# Shaping a nanobody against a bacterial DUF501 protein

A tyrosine stands out from a helix of the target, a bacterial DUF501 domain-containing protein, offering a binder both a ring to lean on and a hydroxyl for hydrogen bonding. All structures and outcomes described here are computed, so they are plausible predictions that no experiment has checked.

Target sequence: MVSEYEMKILAEQLGRLPREVRAIERYCPLGHPQVIRVYPLIGEKPFPTLFWLTCPSLIQQISRLEYQGVIEIVERLVQVDVSFRARYHKDHRTYITERWAELSEDDRRWVEAKGLRLVFMERGIGGVRDWDTVKCLHMHYAHHQARENVIGRWLDDHYAIVECQAKS

Starting nanobody: QVQLVESGGGLVQAGGSLRLSCAASRSSFSLFVMGWYRQAPGKQRELVADINIFGNTKYADSVKGRFTIARDNAKNTAYLQMNSLKPEDTAVYYCNARNYYGPGEELWGQGTQVTVSS

Structure prediction before any mutation:
């Protein structure tokens, strides 16, 4: 259960109060929230992103890589490296399975009644419908820090990503 | 339903300046990556600039040093300052918004015409 105190910290990190936070999955070495798990249905709309990065320093580092062409590099790996692609597809399947299990029984019935099941079953990490594409790094890195993710591991292997840097 | 409204387009002489604005009707604006795209006749829509929720910016090579993207989260507005305009900058300019944390809504404005005469 996320405390009111922790929700205040998250609001400061994100610049607004986050909705439907289910857990803090990871704290940085300084004890600040770093990854949260979010309920994938917000205001009767699918929101299929399960994990969010919340540490501003970490987000800034990942965002810099996104803006330096690293998305294109990892997408190339997915498209040309059979082993990397297989692991990437497994990450999507694992993520989709966990996201569906996050929904309550009542919400699963509601989603099915509204014809929204495919959003939850086909949209991978980052919302991609084509699992041979990569839309972002930050959702993969959040997944990596909460669970296992091949893109997040690759980023750690190739870049000096530092947790809980008090630096803008 | 959320809308993006562009303004600031028009006709300008080469070497001149224009400032485009994109106002959003949504209070969650601070979680959106805001971008400007342009499309010239017979060409594909291309990214001009975008700015993420932390202020990191990206520019097309053709506009670096001439265009500046900015955001004002209090006013739910993104801006594109376009200086030293060239005839090749002539296009319809579109505002784009997408949620940084989700594959949720990707929003497009209706576009605003920028015409740069030689």
């Amino acid at each position: 259960m996320v405390s009111e105190y922790e929700m205040k910290i998250l609001a400061e990190q994100l610049g607004r109060l986050p909705r439907e936070v289910r857990a803090i999955e990871r704290y940085c070495p300084l004890g600040h929230p770093q990854v949260i798990r979010v309920y994938p249905l917000i205001g009767e709309k699918p929101f299929p992103t399960l994990f969010w990065l919340t540490c501003p320093s970490l987000i800034q580092q990942i965002s810099r890589l996104e803006y330096q062409g690293v998305i294109e590099i990892v997408e190339r790996l997915v498209q040309v490296d059979v082993s990397f692609r297989a692991r990437y597809h497994k990450d999507h399947r694992t993520y989709i399975t966990e996201r569906w299990a996050e929904l309550s029984e009542d919400d699963r019935r509601w989603v099915e009644a509204k014809g929204l099941r495919l959003v939850f079953m086909e949209r991978g990490i980052g919302g991609v419908r084509d699992w041979d594409t990569v839309k972002c790094l930050h959702m993969h890195y959040a997944h990596h820090q909460a669970r296992e993710n091949v893109i997040g591991r690759w980023l750690d292997d190739h870049y000096a990503i530092v947790e809980c840097q008090a630096k803008s | 339903q959320v809308q993006l409204v562009e303004s600031g387009g028009g006709l300008v002489q080469a070497g001149g300046s224009l400032r485009l604005s994109c106002a959003a009707s949504r209070s969650s604006f601070s979680l959106f990556v805001m971008g400007w795209y342009r499309q010239a006749p017979g060409k594909q829509r291309e990214l001009v600039a975008d700015i993420n929720i932390f202020g990191n910016t990206k520019y097309a090579d053709s506009v670096k040093g001439r265009f500046t993207i900015a955001r004002d989260n209090a006013k739910n507005t993104a801006y594109l300052q376009m200086n030293s305009l060239k005839p090749e900058d002539t296009a319809v300019y579109y505002c784009n918004a997408r949620n940084y944390y989700g594959p949720g809504e990707e929003l497009w404005g209706q576009g605003t015409q920028v015409t740069v005469s030689s």

Numbering is sequential along each chain, without an antibody scheme, and residues belong to the nanobody unless marked as the target's. The template is the best design so far.

At the start, Asp50, Asn52 and Lys58 of CDR2 gather around target Tyr67, while Phe54 rests on target Pro56 and Ile59. In CDR3, Tyr100 meets target Ile59 and His138, and Tyr101 lies against target Leu14, Phe47 and Trp52.

1. The first variant combines L31R, I51G and G102F. Leu31 in CDR1 rests on target Arg16, Ile51 in CDR2 grazes target Tyr67, and Gly102 in CDR3 brushes target Phe47, Thr49 and Met139. The variant underperforms the starting design in silico. It cannot be placed reliably on the target, and no single change can be blamed.

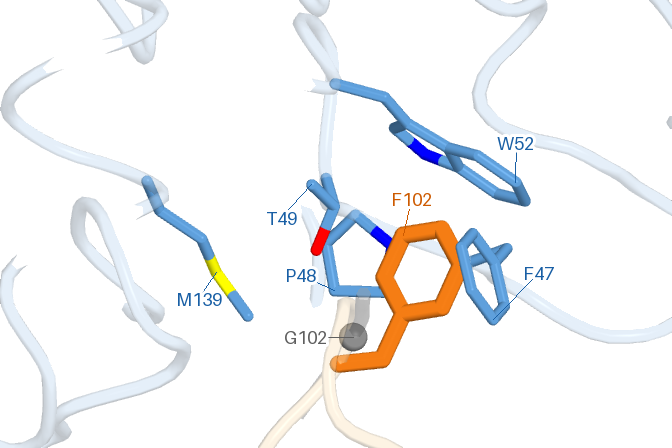
G102F laid onto the earlier design's pose, with the old residue gray, the new one orange, and target Phe47, Pro48, Thr49, Trp52 and Met139 blue. Here and below, any dashes link polar atoms that lie close in one sampled model; some don't hold up in repeat predictions, and the text doesn't count them.

2. V33I, I51G and G104L alter one position in each CDR. Val33 and Ile51 only skim target Tyr67, and Gly104 has no lasting contact. This combination outperforms the starting design in silico and becomes the template. The new residues touch no more than the old, but the pose shifts: Phe54 reaches target Gln60, and Glu105 forms a salt bridge with target Arg16. Leu31 leaves that arginine, and hydrogen bonds from Asn52 to target Ser63 and from the Tyr100 backbone to target His138 disappear. The benefit probably arises indirectly, through loop shape.

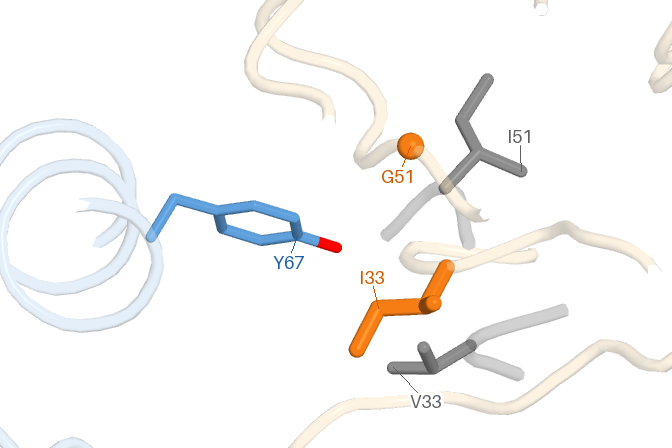
V33I and I51G beside target Tyr67.

3. Here the reversions I33V and G51I join M34L and Y100M. Ile33 and Gly51 lightly touch target Tyr67, Met34 in CDR1 has no stable target partner, and Tyr100 lies against target Ser63 and His138. In silico, the variant underperforms the template by a wide margin. No dependable pose emerges, so the cost could lie in the lost ring, the other changes or both.

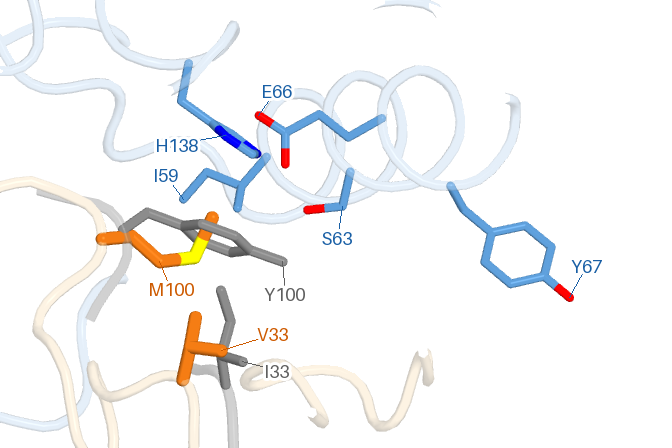
Y100M and I33V with target Ile59, Ser63, Glu66, Tyr67 and His138.

4. G102F is now made alone, replacing a glycine that just reaches target Phe47. The variant outperforms the template in silico, and the change is kept. Phe102 settles against target Phe47 and Trp52. Tyr100 gains contact with target Cys136 and Pro103 with target Pro48, and Tyr101 hydrogen bonds to the backbone of target Leu53, although the Glu105 salt bridge breaks. The ring probably helps by covering aromatic surface that glycine, having no side chain, leaves open.

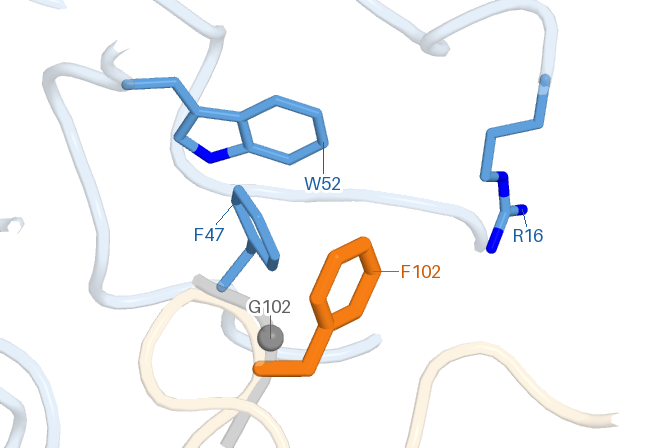
G102F with target Arg16, Phe47 and Trp52.

5. I53P replaces a CDR2 isoleucine that makes no consistent contact with the target. The proline variant outperforms the template in silico and takes its place. Pro53 has no target partner either, but Asn56 now hydrogen bonds to target Ser63 and leans on target Arg64. Leu31 takes over from Phe29 at target Arg16, while Phe54 leaves target Gln60 and Tyr100 leaves target Cys136. Proline restricts backbone rotation, so it may hold CDR2 in a shape that presents its neighbours well.

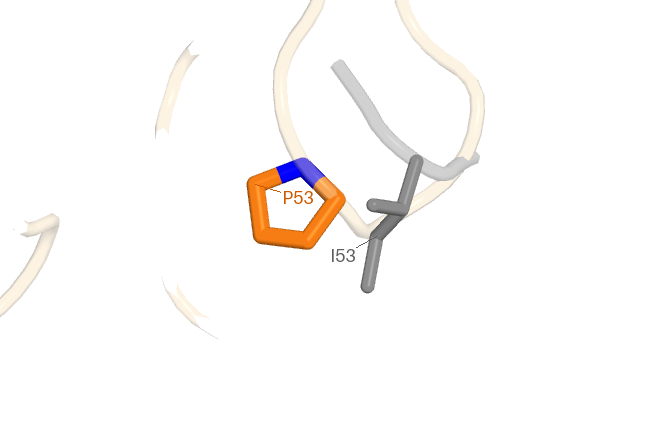
I53P, with no target residue close enough to be drawn.

6. Y100P removes a tyrosine that lies against target Glu66 and His138 and hydrogen bonds to both, with its backbone also bonding to the histidine. The result underperforms heavily in silico. Pro100 only grazes target Cys136, His138 and Met139. Phe54 regains target Gln60, but Leu31 loses target Arg16, Tyr101 loses target Leu14, and Asn56 loses its bond to target Ser63. In this template, proline apparently gives up the tyrosine's polar contacts for too little in return.

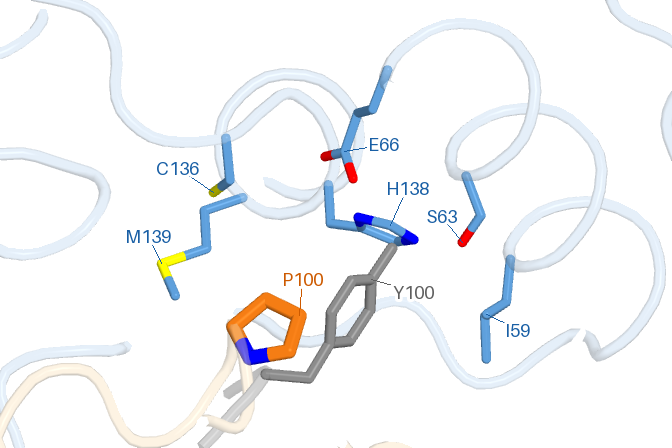
Y100P with target residues including Glu66, Cys136, His138 and Met139.

7. S28H changes a CDR1 serine with no regular target contact. The variant comes out about level in silico, and the template stands. Pro103 picks up target Gly127, but His28 stays as unengaged as the serine, which probably explains why the swap matters little.

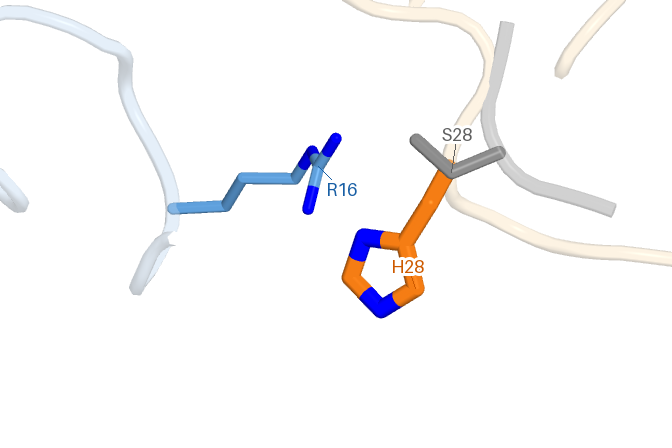
S28H with target Arg16.

8. S28Y accompanies three adjacent CDR3 changes, Y100P, Y101W and F102N. Ser28 is unengaged, Tyr100 holds target Glu66 and His138, and Phe102 meets target Phe47. Tyr101 rests on target Leu14 and Trp52 and hydrogen bonds to target Thr49 and Leu53. The variant underperforms the template greatly in silico. Tyr28 finds no partner, Pro100 scarcely reaches the target, and Asn56 loses target Ser63 and Arg64. Trp101 preserves the packing but, lacking a hydroxyl, drops the bond to target Leu53, while Asn102 sets a polar amide against target Phe47. Several losses probably add together.

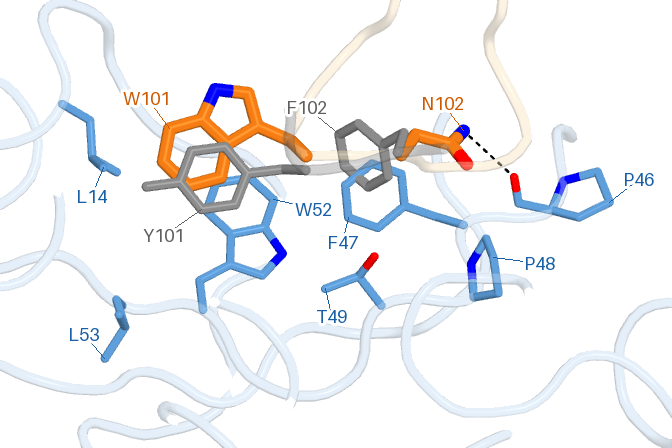
Y101W and F102N with target residues including Leu14, Phe47, Thr49, Trp52 and Leu53.

9. L31F puts a ring in place of the leucine lying on target Arg16. In silico the two designs are roughly tied, so leucine stays. Phe31 spreads across target Leu14, Arg16 and Trp52, but Asn56 lets go of target Ser63 and Arg64, and Tyr100 loses its hydrogen bond to target Glu66. The added packing seems to be offset elsewhere.

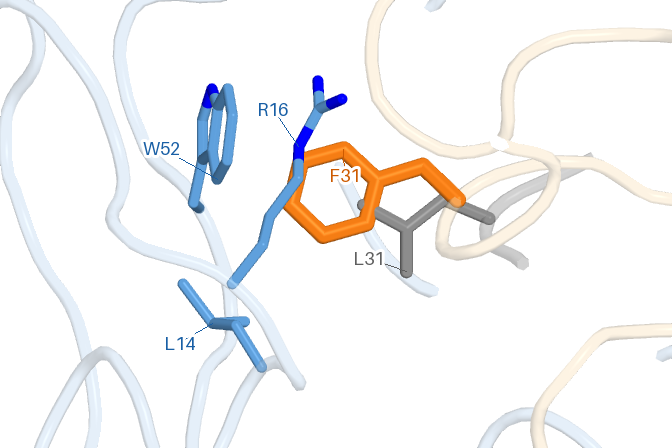
L31F with target Leu14, Arg16 and Trp52.

10. F54K and K58R in CDR2 are combined with Y101E and F102Y in CDR3. Phe54 covers target Ile59 and Ser63, with a backbone bond to target Gln60, and Lys58 lies along target Tyr67. Tyr101 and Phe102 share the patch formed by target Leu14, Phe47 and Trp52. This variant underperforms severely in silico. It has no trustworthy pose to inspect, but placing charged lysine and glutamate against largely nonpolar surface is a plausible cost.

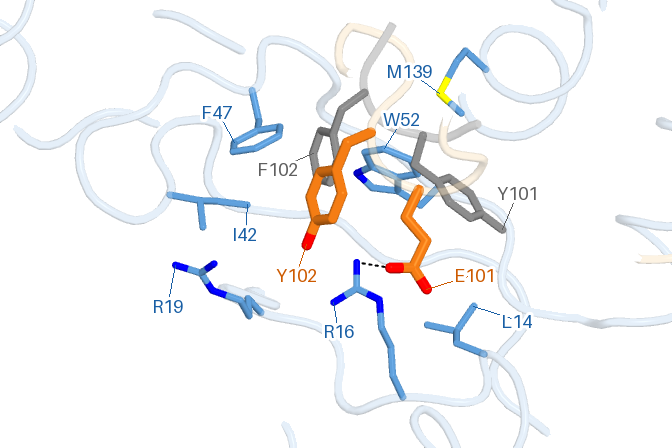
Y101E and F102Y with target residues including Leu14, Arg16, Phe47 and Trp52.

11. Y100M, on its own, replaces the tyrosine bonded to target Glu66 and His138. Methionine underperforms tyrosine in silico. It makes only glancing contact with target Ile59, Ser63 and His138, and the pose moves. Tyr101 trades its bond with target Thr49 for one to the backbone of target Gln13, while Leu31 loses target Arg16 and Asn56 its bond to target Ser63. A flexible, nonpolar side chain apparently cannot maintain the arrangement that tyrosine supports here.

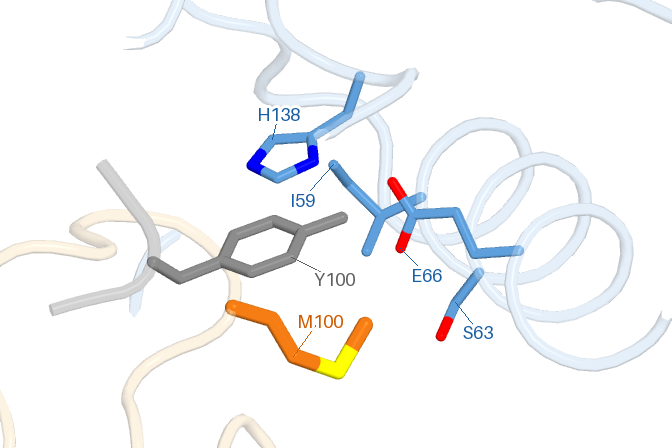
Y100M with target Ile59, Ser63, Glu66 and His138.

12. L31R and M34L in CDR1 come with Y100P and L104P in CDR3. Leu31 touches target Arg16, Met34 has no lasting contact, Tyr100 holds target Glu66 and His138, and Leu104 now rests on target Pro48 and Arg123. Together the changes outperform the template in silico, and all are carried forward. In a shifted pose, Arg31 hydrogen bonds to the backbone of target Glu12 and Gln13 and lies along target Leu14 and Gly15. Pro100 meets target His138 with packing and a backbone hydrogen bond, Pro104 covers target Phe47 and Trp52, and Leu34 stays unengaged. Tyr101 moves from target Leu14 to target Ile59 and His138, much where Tyr100 began. That handover may explain why Y100P, so costly alone, is accommodated here, though no one change can take the credit.

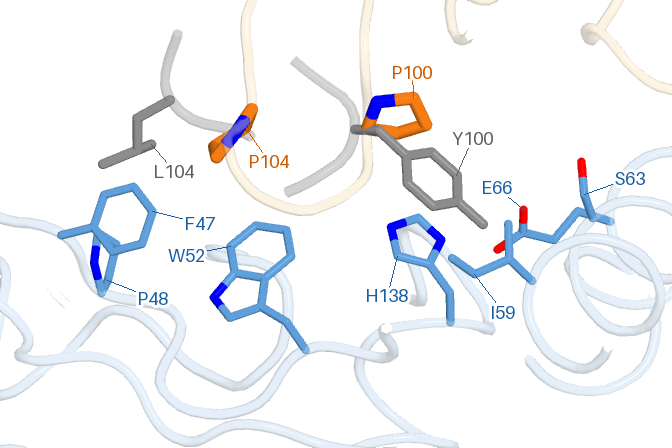
Y100P and L104P with target residues including Phe47, Trp52, Ile59 and His138.

13. N99S shortens a CDR3 asparagine that has no persistent target contact in this template. The variant underperforms in silico. Ser99 has no target partner either, yet neighbouring Pro100 loses both its packing and its hydrogen bond with target His138. Asn99 may therefore brace the loop from within.

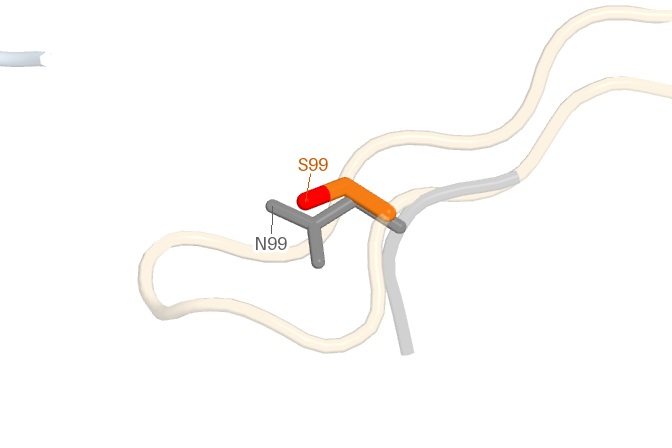
N99S, with no target residue near enough to be shown.

14. D50N, N52S and F54Y in CDR2 are joined by P103S. Asp50 and Asn52 both lie against target Tyr67 and hydrogen bond to it, and Asn52 also bonds to target Ser63. Phe54 covers target Ile59, Gln60 and Ser63, and Pro103 touches target Arg16. By a large margin, the variant underperforms in silico. Its placement is uncertain, leaving the cause unresolved, though even conservative swaps could upset a close fit along this helix.

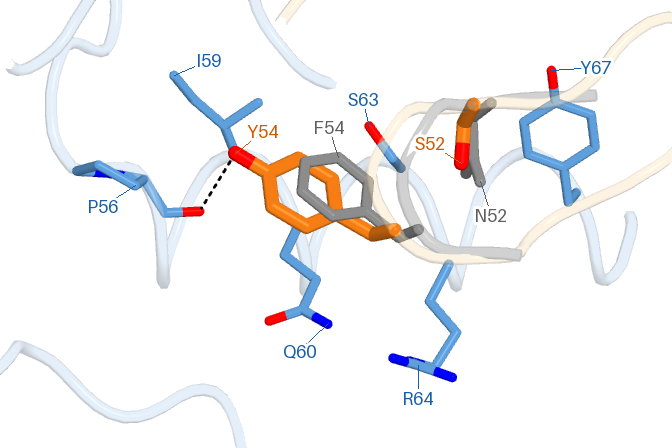
F54Y and N52S with target residues including Ile59, Gln60, Ser63 and Tyr67.

15. R31I exchanges the arginine that bonds to the backbone of target Glu12 and Gln13 and runs past target Leu14 and Gly15. Isoleucine underperforms it sharply in silico. Ile31 merely brushes target Leu14, and a new contact between Phe102 and target Arg19 does not compensate. Carbonyls at the end of a helix are natural partners for a long, positive hydrogen bond donor, and this pose seems to depend on that pairing.

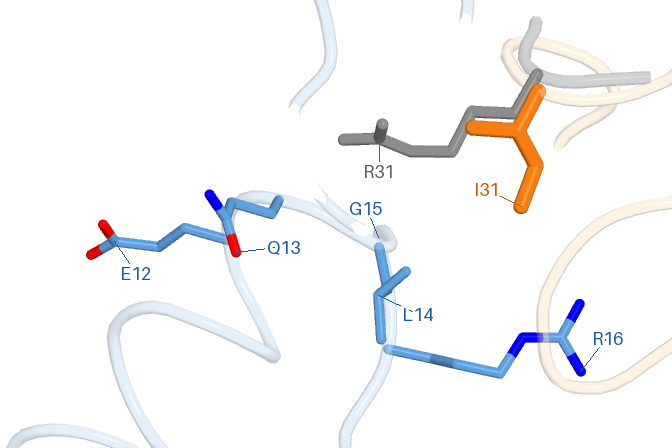
R31I with target Glu12, Gln13, Leu14, Gly15 and Arg16.

16. R31N, D50L, N52L and Y101T span all three CDRs. Arg31 bonds to target Glu12 and Gln13, Asp50 and Asn52 hold target Tyr67, and Tyr101 rests on target Ile59 and His138. The variant underperforms the template markedly in silico. No reliable pose is found, but shorter side chains at 31 and 101 and the loss of polar groups at 50 and 52 could all contribute.

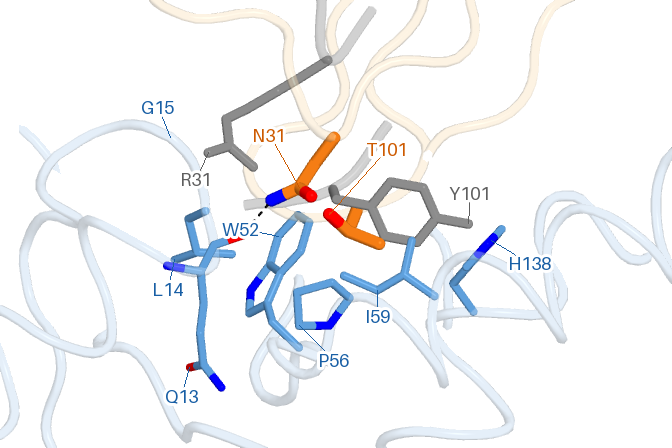
R31N and Y101T with target residues including Gln13, Leu14, Ile59 and His138.

The best design overall is variant 12, which far outperforms the start in silico and has a confidently predicted interface. It carries L31R, V33I, M34L, I51G, I53P, Y100P, G102F and G104P.

Final nanobody: QVQLVESGGGLVQAGGSLRLSCAASRSSFSRFILGWYRQAPGKQRELVADGNPFGNTKYADSVKGRFTIARDNAKNTAYLQMNSLKPEDTAVYYCNARNPYFPPEELWGQGTQVTVSS

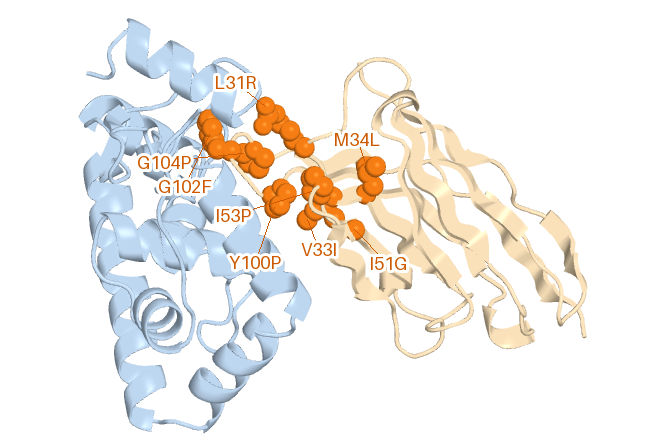
The whole final complex, with the target pale blue, the binder pale orange and side chains that differ from the start as orange spheres.

Against this target, the predictions favor polar Asp50 and Asn52 at target Tyr67 and Ser63, flanked by Asn56 and Lys58, with nonpolar Phe54 over target Ile59. They favor a ring at 102, where phenylalanine ultimately meets target Pro18, Ile36, Val38, Phe47 and Trp52. Pro104 shares that patch, while Pro103 and the negatively charged Glu105 engage target Arg16. Near target His138 they favor a tyrosine, supplied by position 100 or, in the final pose, by 101 next to Pro100. That pose also calls for the reach and hydrogen bonds of Arg31. Pro53 and Asn99 are preferred without steady contacts of their own, probably for loop shape.

The predictions argue against isoleucine in place of Arg31, serine at 99, and replacing Tyr100 with proline or methionine in isolation. Less certainly, since these changes come only in groups, they also disfavor charges at 54 and 101 and nonpolar side chains at 50 and 52.